Q: A glutamate on one of the target's helices meets several residues of this nanobody's first binding loop. The target is a bacterial addiction module antidote protein of the HigA family.

Its sequence is: MKHLKNIHPGEVLQEEFLGPMGISVYRLSKETGLSQTRLGQIIKAERNISAETAIKIGRFLNTGPEFWMNLQSLYDIEEAERQHGREVKAIHPYTSVSIAAH

The starting nanobody is: QVQLVESGGALVQPGGSLRLSCAASGFIFRIYDMRWYRQAPGKEREWVAGIDLIDGTTSYEDSVKGRFTISRDDARNTVYLQMNSLKPEDTAVYYCAKNKNPAIGSTELYWGQGTQVTVSS

Predicted complex (target, then binder):
């Protein structure tokens, strides 16, 4: 598998929503009640999206909260795979074993 | 700027195979569901195949099941449609499409320019 850049939810927020919609961080802060500092950190990939943030930006942007929480989960899993992939591959998946008496 | 550029369309004999490609740019490719549509002469554009982001589920229009396979390569920002056992009825312009909003289903789509597939003896 090629080395894909992991996509932080903050990049999606900025590049796929705020930029194209012409919405500033200031306006998003005002509309959602989230601080500009918190939103700025999310956009810079310095802070994860919490459930509180997901419900607020999800309501304002008409995406629902699950869209943001799923992106955050995918980001976290991909980071963990990048850091621990070899360890994970060494784990053998559970299999059901039926021992025949005959 | 969103761009979807289809390629690989050609004239082929019945029973032949083609692989279509759709090169994408101007958006974060890997967070979108991707779809193929086709439009035969004098007909409305119809859905052919889709590949969903969340679980990677592929889906197909009944007349192409077992013959067509949709796939994606996130590293190359590309969607593919492998078309086998082609029939004259598959003759159409094939379009790659994406949802305008990645969180909202298929109500608004961006389209590529299309690539012509012709299946003829």
């Amino acid at each position: 598998m090629k080395h894909l850049k992991n996509i932080h939810p903050g990049e999606v927020l900025q590049e796929e929503f705020l930029g194209p919609m012409g919405i500033s961080v200031y306006r998003l802060s005002k509309e959602t009640g989230l601080s500009q500092t918190r939103l700025g950190q999310i956009i810079k990939a310095e802070r994860n999206i919490s459930a509180e943030t997901a419900i607020k930006i999800g309501r304002f942007l008409n995406t629902g909260p699950e869209f943001w929480m799923n992106l955050q989960s995918l980001y976290d899993i991909e980071e963990a795979e990048r850091q621990h992939g070899r360890e994970v591959k060494a784990i053998h998946p559970y299999t059901s074993v039926s021992i025949a008496a005959h | 700027q969103v761009q979807l550029v289809e390629s690989g369309g050609a004239l082929v004999q019945p029973g032949g195979s083609l692989r279509l490609s759709c090169a994408a740019s101007g958006f974060i490719f890997r967070i979108y569901d991707m779809r193929w549509y086709r439009q035969a002469p004098g007909k409305e554009r119809e859905w052919v195949a889709g590949i969903d982001l969340i679980d990677g589920t592929t889906s197909y229009e009944d007349s192409v099941k077992g013959r067509f396979t949709i796939s994606r390569d996130d590293a190359r920002n590309t969607v593919y449609l492998q078309m086998n056992s082609l029939k004259p009825e598959d003759t159409a312009v094939y379009y790659c499409a994406k949802n305008k909003n990645p969180a909202i289903g298929s109500t608004e789509l961006y389209w590529g320019q299309g690539t012509q597939v012709t299946v003829s003896s």

How do the two fit together?

A: The structures are computed, and each change in binding reflects how a structure prediction model rates that variant's interface, with nothing measured. Numbering runs sequentially along each chain, rather than by an antibody scheme.

That glutamate is target E16, contacted by I28, I31 and Y32 of the binder's CDR1 loop. In the same loop, R30 forms a salt bridge with target E78. From CDR3, P102 and A103 cover a patch formed by target F17, T63 and F67. This design is the running best to begin with, and every edit is in the binder.

Q: What happens with Y32→D, P102→L and A103→Y?

A: Y32 hydrogen-bonds to target E16, P102 rests on target F17 and F67, and A103 touches target T63 and F67. The variant is predicted to bind much more weakly, and has no reliable placement on the target. An aspartate facing a glutamate may be repelled, though the other edits could also contribute.

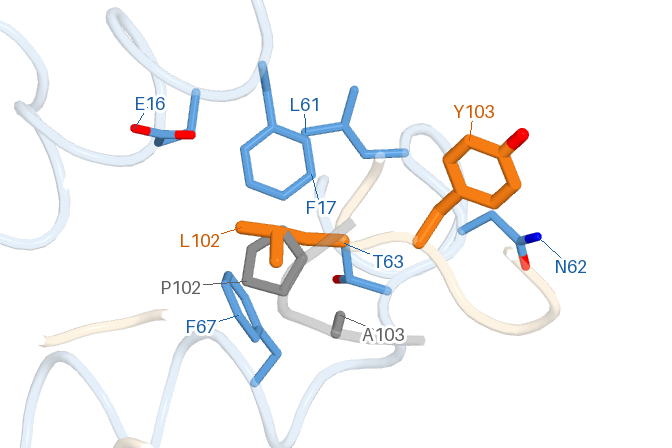
P102→L and A103→Y near target E16, F17, T63 and F67, with old side chains gray, new ones orange and target residues blue. Dashes in these pictures mark polar contacts in a single prediction; some don't hold up in repeat predictions, and the text doesn't count them.

Q: And I31→T, Y32→V and P102→E?

A: I31 lies against target V12 and E16, Y32 bonds to that glutamate, and P102 covers the target's two phenylalanines. Predicted binding is far weaker. The new contacts are uncertain, but valine cannot supply tyrosine's hydrogen bond, and a charged glutamate probably suits the aromatic patch poorly.

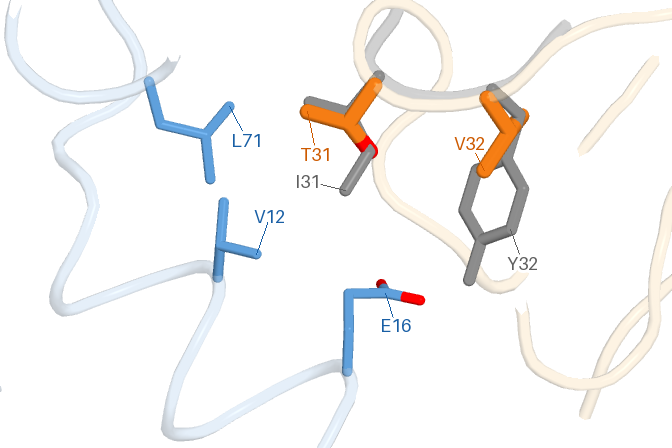
I31→T and Y32→V, laid onto the earlier pose, beside target V12, E16 and L71.

Q: What about F27→M, R30→S and Y32→F?

A: F27 only grazes target E16, to which Y32 bonds. R30, besides its salt bridge, touches target I7 and hydrogen-bonds to the backbone of target K5. This variant is predicted to bind much more weakly, with no settled pose. Removing both the arginine's charge and the tyrosine's hydroxyl plausibly strips CDR1 of its polar anchors.

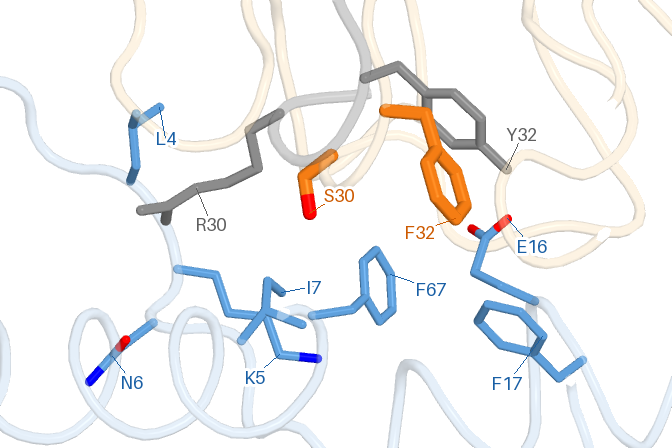
R30→S and Y32→F with target K5, I7, E16 and neighbouring residues.

Q: How does R30→N with I31→Y and P102→W fare?

A: R30 reaches target K5, I7 and E78, I31 meets target V12 and E16, and P102 sits on the aromatic patch. Predicted binding is much weaker, and the binder's position is unresolved. Asparagine cannot keep the salt bridge, and the two large rings may crowd the interface.

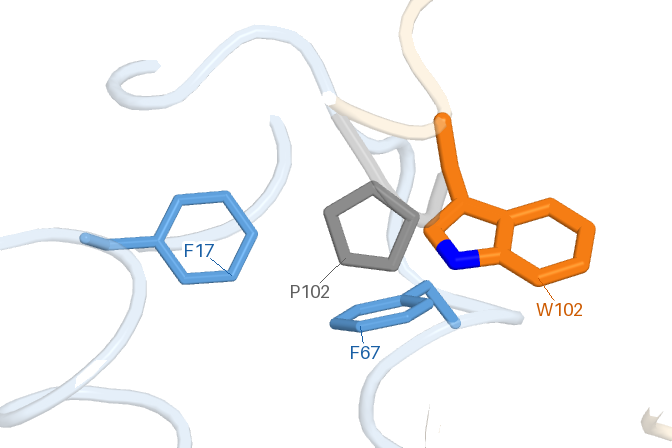
P102→W, laid onto the earlier pose, beside target F17 and F67.

Q: What do F27→H and I104→S do?

A: Both old residues are marginal contacts, F27 with target E16 and I104 with target N62. The variant is predicted to bind far more weakly, without a dependable pose. Such light contacts do not explain so large a loss.

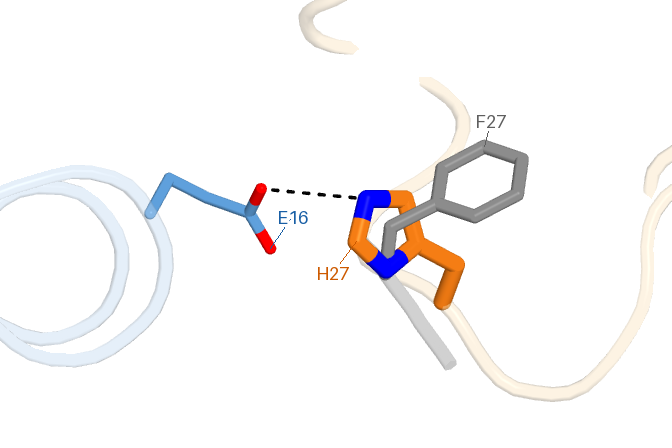
F27→H beside target E16.

Q: What comes of I31→V, P102→L and A103→Q?

A: I31 touches target V12 and E16, P102 target F17 and F67, and A103 target T63 and F67. This variant is predicted to bind more tightly and becomes the running best, carrying all three edits forward.

V31 keeps the contact with target V12, and L102 stays on both phenylalanines. Q103 hydrogen-bonds to the backbone of target L61 and leans on target N62. The unchanged binder I104 now uses its backbone to hydrogen-bond with target N62, and touches target T63. Elsewhere, binder R30 loses target I7 and binder A75 loses target K2. The gain probably comes from CDR3 settling along the target's loop, though no single edit can take the credit.

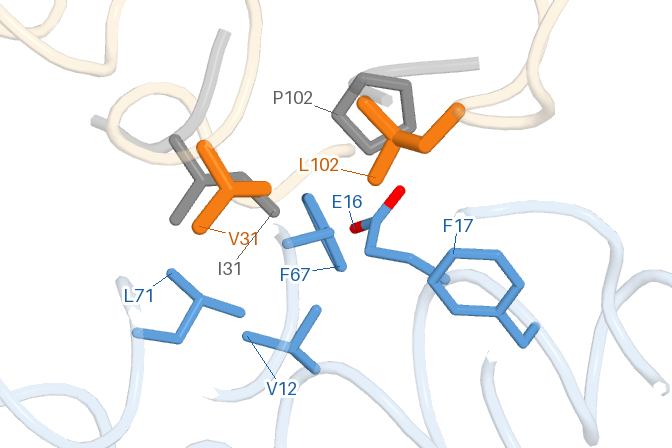
P102→L and I31→V among target V12, E16, F17, F67 and L71.

Q: What about T57→G, S106→N and L109→F?

A: T57 in CDR2 and S106 and L109 in CDR3 make no lasting contact with the target. Predicted binding is essentially unchanged, so the edits are not kept. Binder R30 regains target I7, but the new residues also stay clear of the target, which probably explains the indifference.

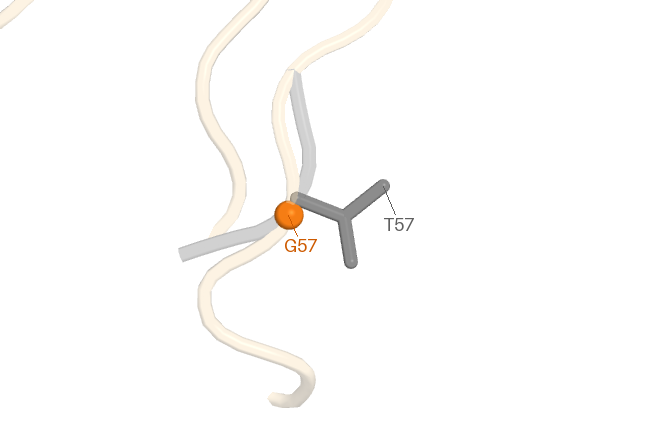
T57→G, with no target residue close enough to be drawn.

Q: And I28→Q, R30→T and Y32→N?

A: I28 nestles among target I7, E11, V12, E15 and E16. R30 contacts target L4, K5 and E78, while Y32 lies against target E16 and bonds to it. Predicted binding is far weaker, and no trustworthy pose emerges. These polar replacements likely sacrifice both the nonpolar packing and the reach of CDR1.

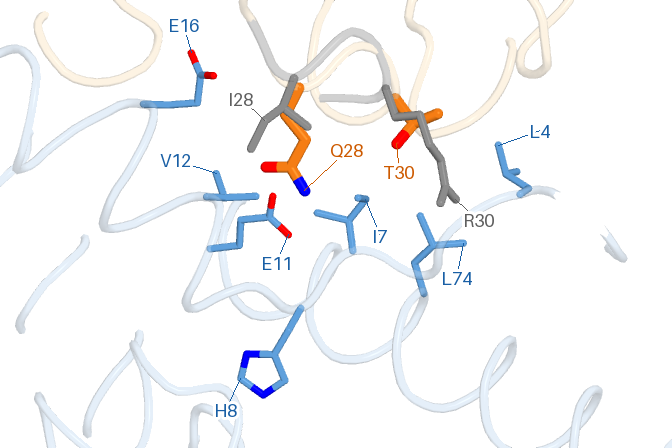
I28→Q and R30→T, laid onto the earlier pose, near target L4, I7, E11, V12 and E16.

Q: What happens with R30→Y, V31→R and I104→T?

A: R30 pairs with target E78, V31 touches target V12, and I104 runs along target N62 and T63. The variant is predicted to bind much more weakly and cannot be placed reliably. Moving the arginine along by one position may give up the salt bridge while pushing a charge against nonpolar surface.

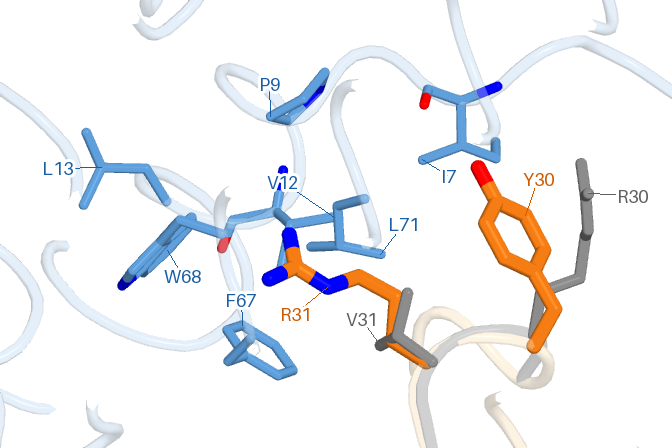
R30→Y and V31→R, laid onto the earlier pose, near target I7, V12, F67 and L71.

Q: How about F27→Q, Q103→D and I104→T?

A: F27 brushes target E16, Q103 bonds to the backbone of target L61, and I104 holds target N62 and T63. Predicted binding is much weaker, with the pose left uncertain. Aspartate is shorter than glutamine and its side chain cannot donate a hydrogen bond to a backbone carbonyl, which may loosen CDR3.

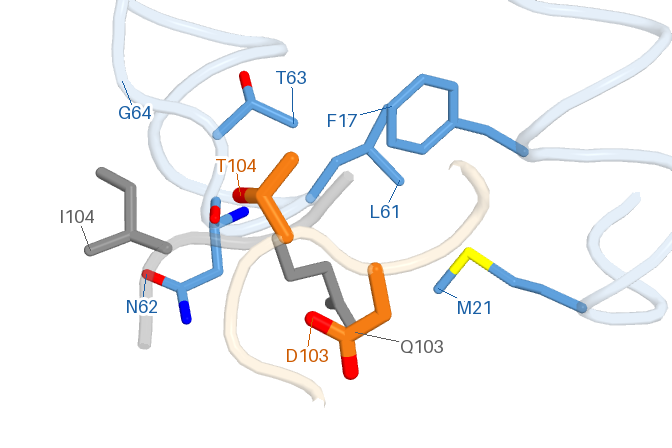
I104→T and Q103→D, laid onto the earlier pose, near target L61, N62 and T63.

Q: What follows from Y32→K, L102→V and I104→V?

A: Y32 bonds to target E16, L102 covers target F17 and F67, and I104 contacts target N62 and T63. This variant is predicted to bind far more weakly, with no clear docking position. Lysine could in principle pair with the glutamate, but it lacks the ring's packing surface, and the shorter valines may leave gaps.

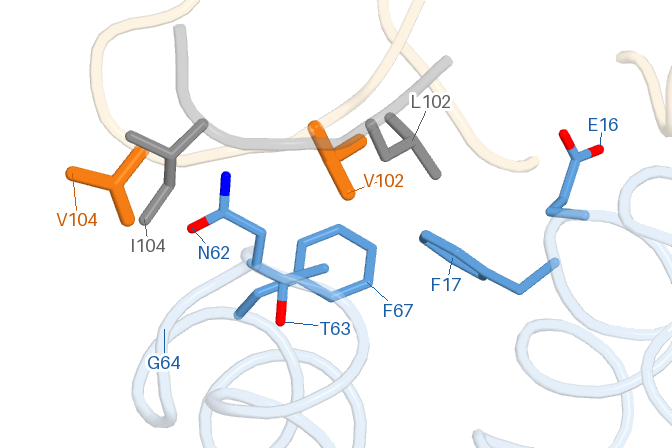
L102→V and I104→V with target F17, N62, T63 and F67.

Q: And I28→D with I54→T?

A: I28 sits among target I7, E11, V12, E15 and E16, whereas I54 in CDR2 hardly reaches target N70. Predicted binding is much weaker. No dependable pose shows the new contacts, but an aspartate among the target's glutamates would probably be repelled.

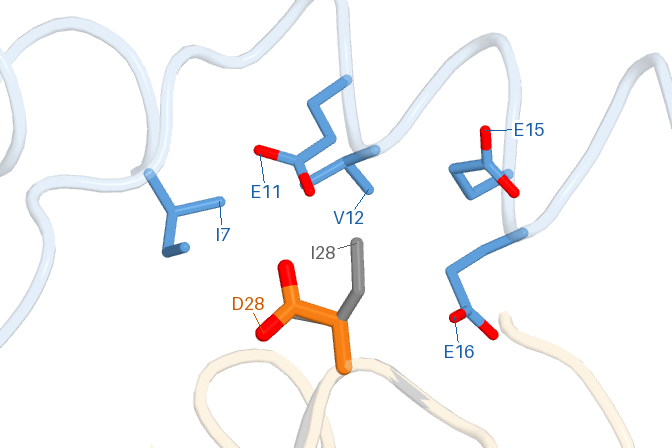
I28→D, laid onto the earlier pose, among target I7, E11, V12, E15 and E16.

Q: What do F27→Y, I28→L and V31→I do?

A: F27 skims target E16, I28 fills that same site, and V31 touches target V12. The variant is predicted to bind more weakly. Y27 remains marginal, I31 adds contact with target E16, and binder R30 regains target I7. L28 keeps its backbone hydrogen bond but loses target I7, E11 and E15, suggesting that isoleucine's shape matters as well as its nonpolar character.

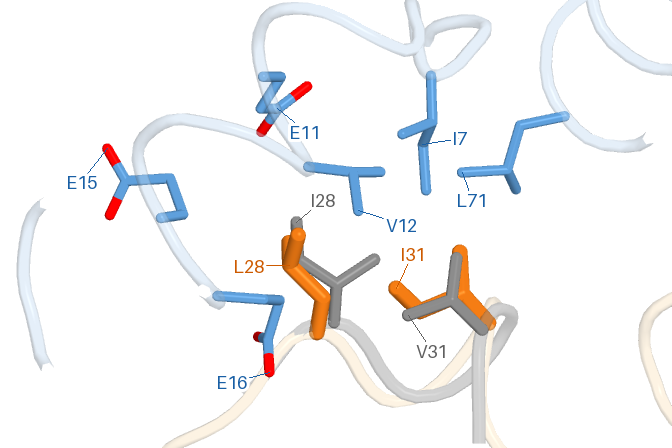
I28→L and V31→I with target I7, E11, V12, E15 and E16.

Q: What about L53→G and I54→L?

A: Both are in CDR2, where L53 has no persistent target contact and I54 just grazes target N70. Predicted binding is stronger, and both edits join the running best. L54 now rests against target L71, G53 stays out of contact, and binder L102 gains target E16. The meeting of two leucines plausibly buries more nonpolar surface, and glycine may let the loop adjust, but their effects cannot be separated.

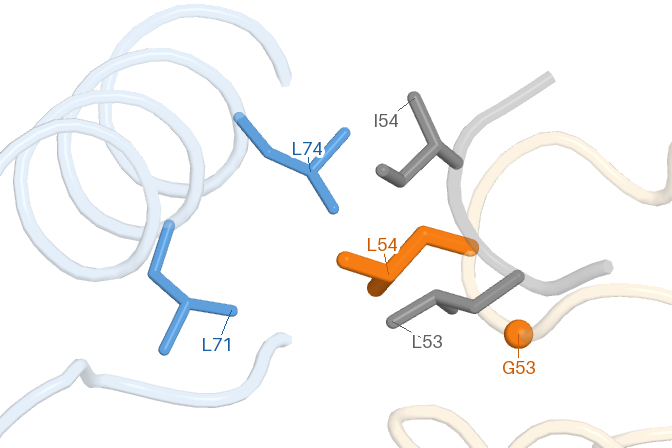
I54→L and L53→G near target L71 and L74, with the old binder laid onto the new pose.

Q: How does R30→I with I104→Q fare?

A: R30 now touches target L4 and I7 and pairs with target E78, while I104 lies on target N62 and T63. This variant is predicted to bind more weakly. I30 retains only target I7. Q104 keeps the backbone bonds to target N62 and adds a hydrogen bond to the backbone of target T63, but no longer packs against target N62. Binder L102 also loses target E16. The lost salt bridge and packing seem to outweigh the added bond.

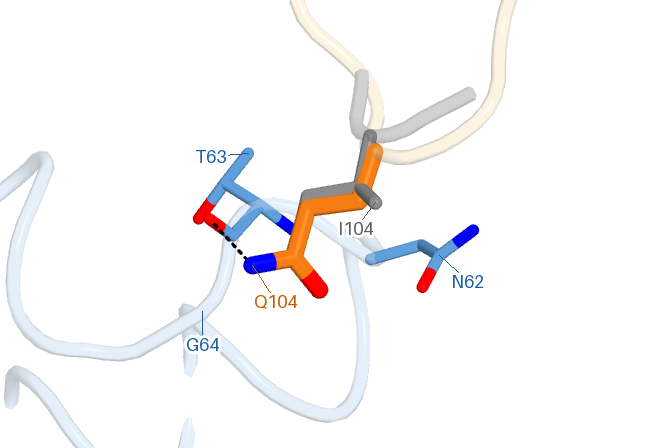
I104→Q beside target N62, T63 and G64.

Q: And I28→E with I104→T?

A: I28 contacts target E11, V12, E15 and E16, and I104 follows target N62 and T63. Predicted binding is far weaker, leaving no reliable pose. As with aspartate at binder position 28, repulsion from the acidic helix is a likely cause, although the threonine may share the blame.

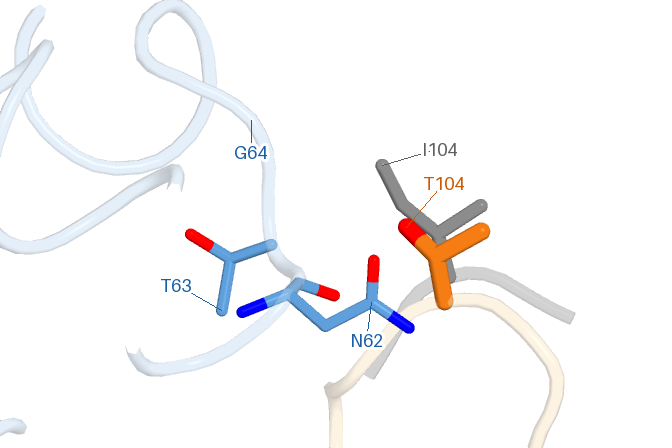
I104→T, laid onto the earlier pose, beside target N62, T63 and G64.

Q: What happens with K100→L, Q103→T and I104→P?

A: In CDR3, K100 has no regular target contact, Q103 bonds to target L61, and the backbone of I104 bonds to target N62. The variant is predicted to bind much more weakly. Neither L100 nor T103 keeps a steady contact, and P104 touches target N62 and T63 without the hydrogen bonds. Proline has no backbone NH to donate and threonine has a short reach, which probably unfastens the two loops.

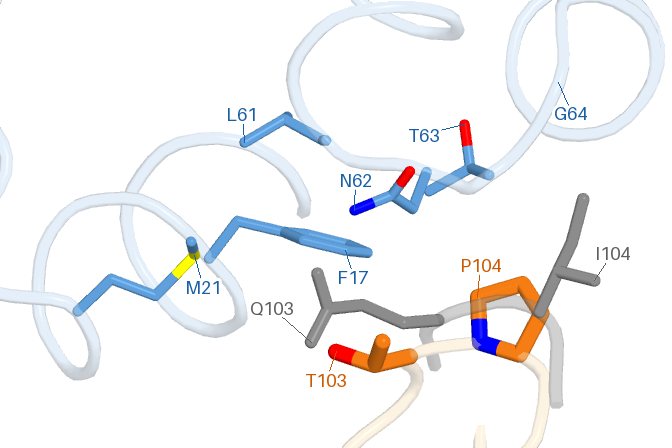
I104→P and Q103→T with target L61, N62, T63 and neighbouring residues.

Q: What about Y32→G, L102→Y and I104→F?

A: Y32 bonds to target E16, L102 covers target E16, F17 and F67, and I104 lies along target N62 and T63. Predicted binding is much weaker. Y102 keeps the leucine's partners, but G32 loses contact, F104 retains only the backbone-to-backbone bond with target N62, and binder R30 leaves target L4. The losses at binder positions 32 and 104 look the likelier causes.

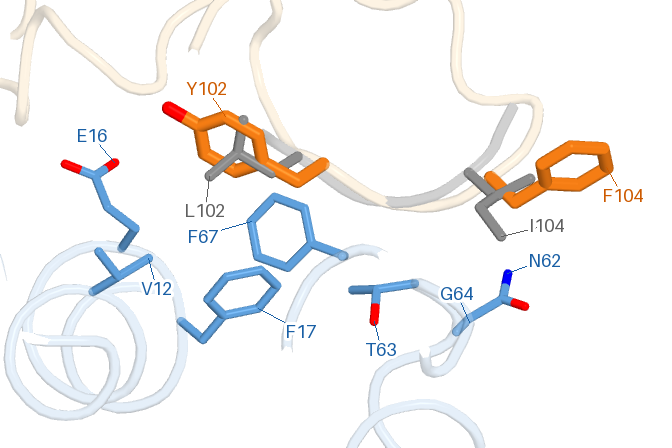
L102→Y and I104→F with target E16, F17, N62, T63 and F67.

Q: And R30→Y with Y32→V?

A: R30 touches target L4 and I7 and pairs with target E78, and Y32 bonds to target E16. This variant is predicted to bind far more weakly. Y30 lies against target H3, I7 and L74, V32 scarcely reaches target E16, and binder Q103 picks up target M21. The new packing apparently cannot replace the polar bonds to the two glutamates.

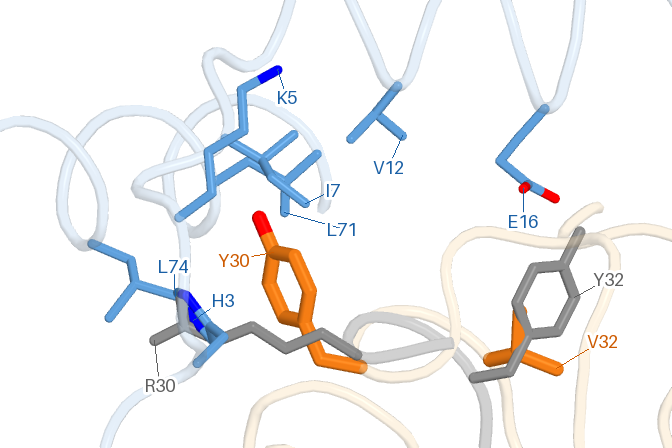
R30→Y and Y32→V with target H3, I7, E16 and L74.

Q: Which design is best overall?

A: It is the one carrying I31→V, L53→G, I54→L, P102→L and A103→Q. It is predicted to bind much more tightly than the start, with moderate confidence in the modelled interface.

Its sequence is: QVQLVESGGALVQPGGSLRLSCAASGFIFRVYDMRWYRQAPGKEREWVAGIDGLDGTTSYEDSVKGRFTISRDDARNTVYLQMNSLKPEDTAVYYCAKNKNLQIGSTELYWGQGTQVTVSS

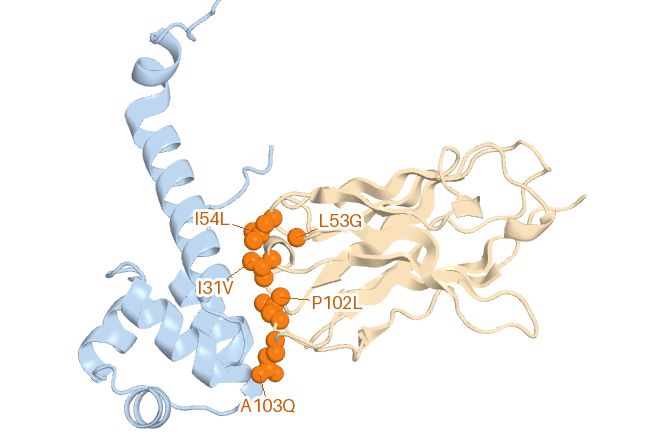
The whole final complex, with the target pale blue, the binder pale orange and side chains that differ from the start as orange spheres.

Q: What does this target want from a binder?

A: Since the edits come in groups, each position's preference is an inference. In CDR1, the predictions favor isoleucine at 28 against the helix around target V12, arginine at 30 to pair with target E78, and tyrosine at 32 to hydrogen-bond with target E16. A small nonpolar residue such as valine suits 31.

In CDR3, they favor leucine at 102 over target F17 and F67, glutamine at 103 to reach the backbone of target L61, and isoleucine at 104 with its backbone free to bond with target N62. In CDR2, they favor leucine at 54 against target L71, accompanied by glycine at 53.

The predictions argue against acidic residues at binder positions 28 and 32, which face the target's glutamates, against proline at 104, and against trading the polar bonds of binder R30 and Y32 for packing alone.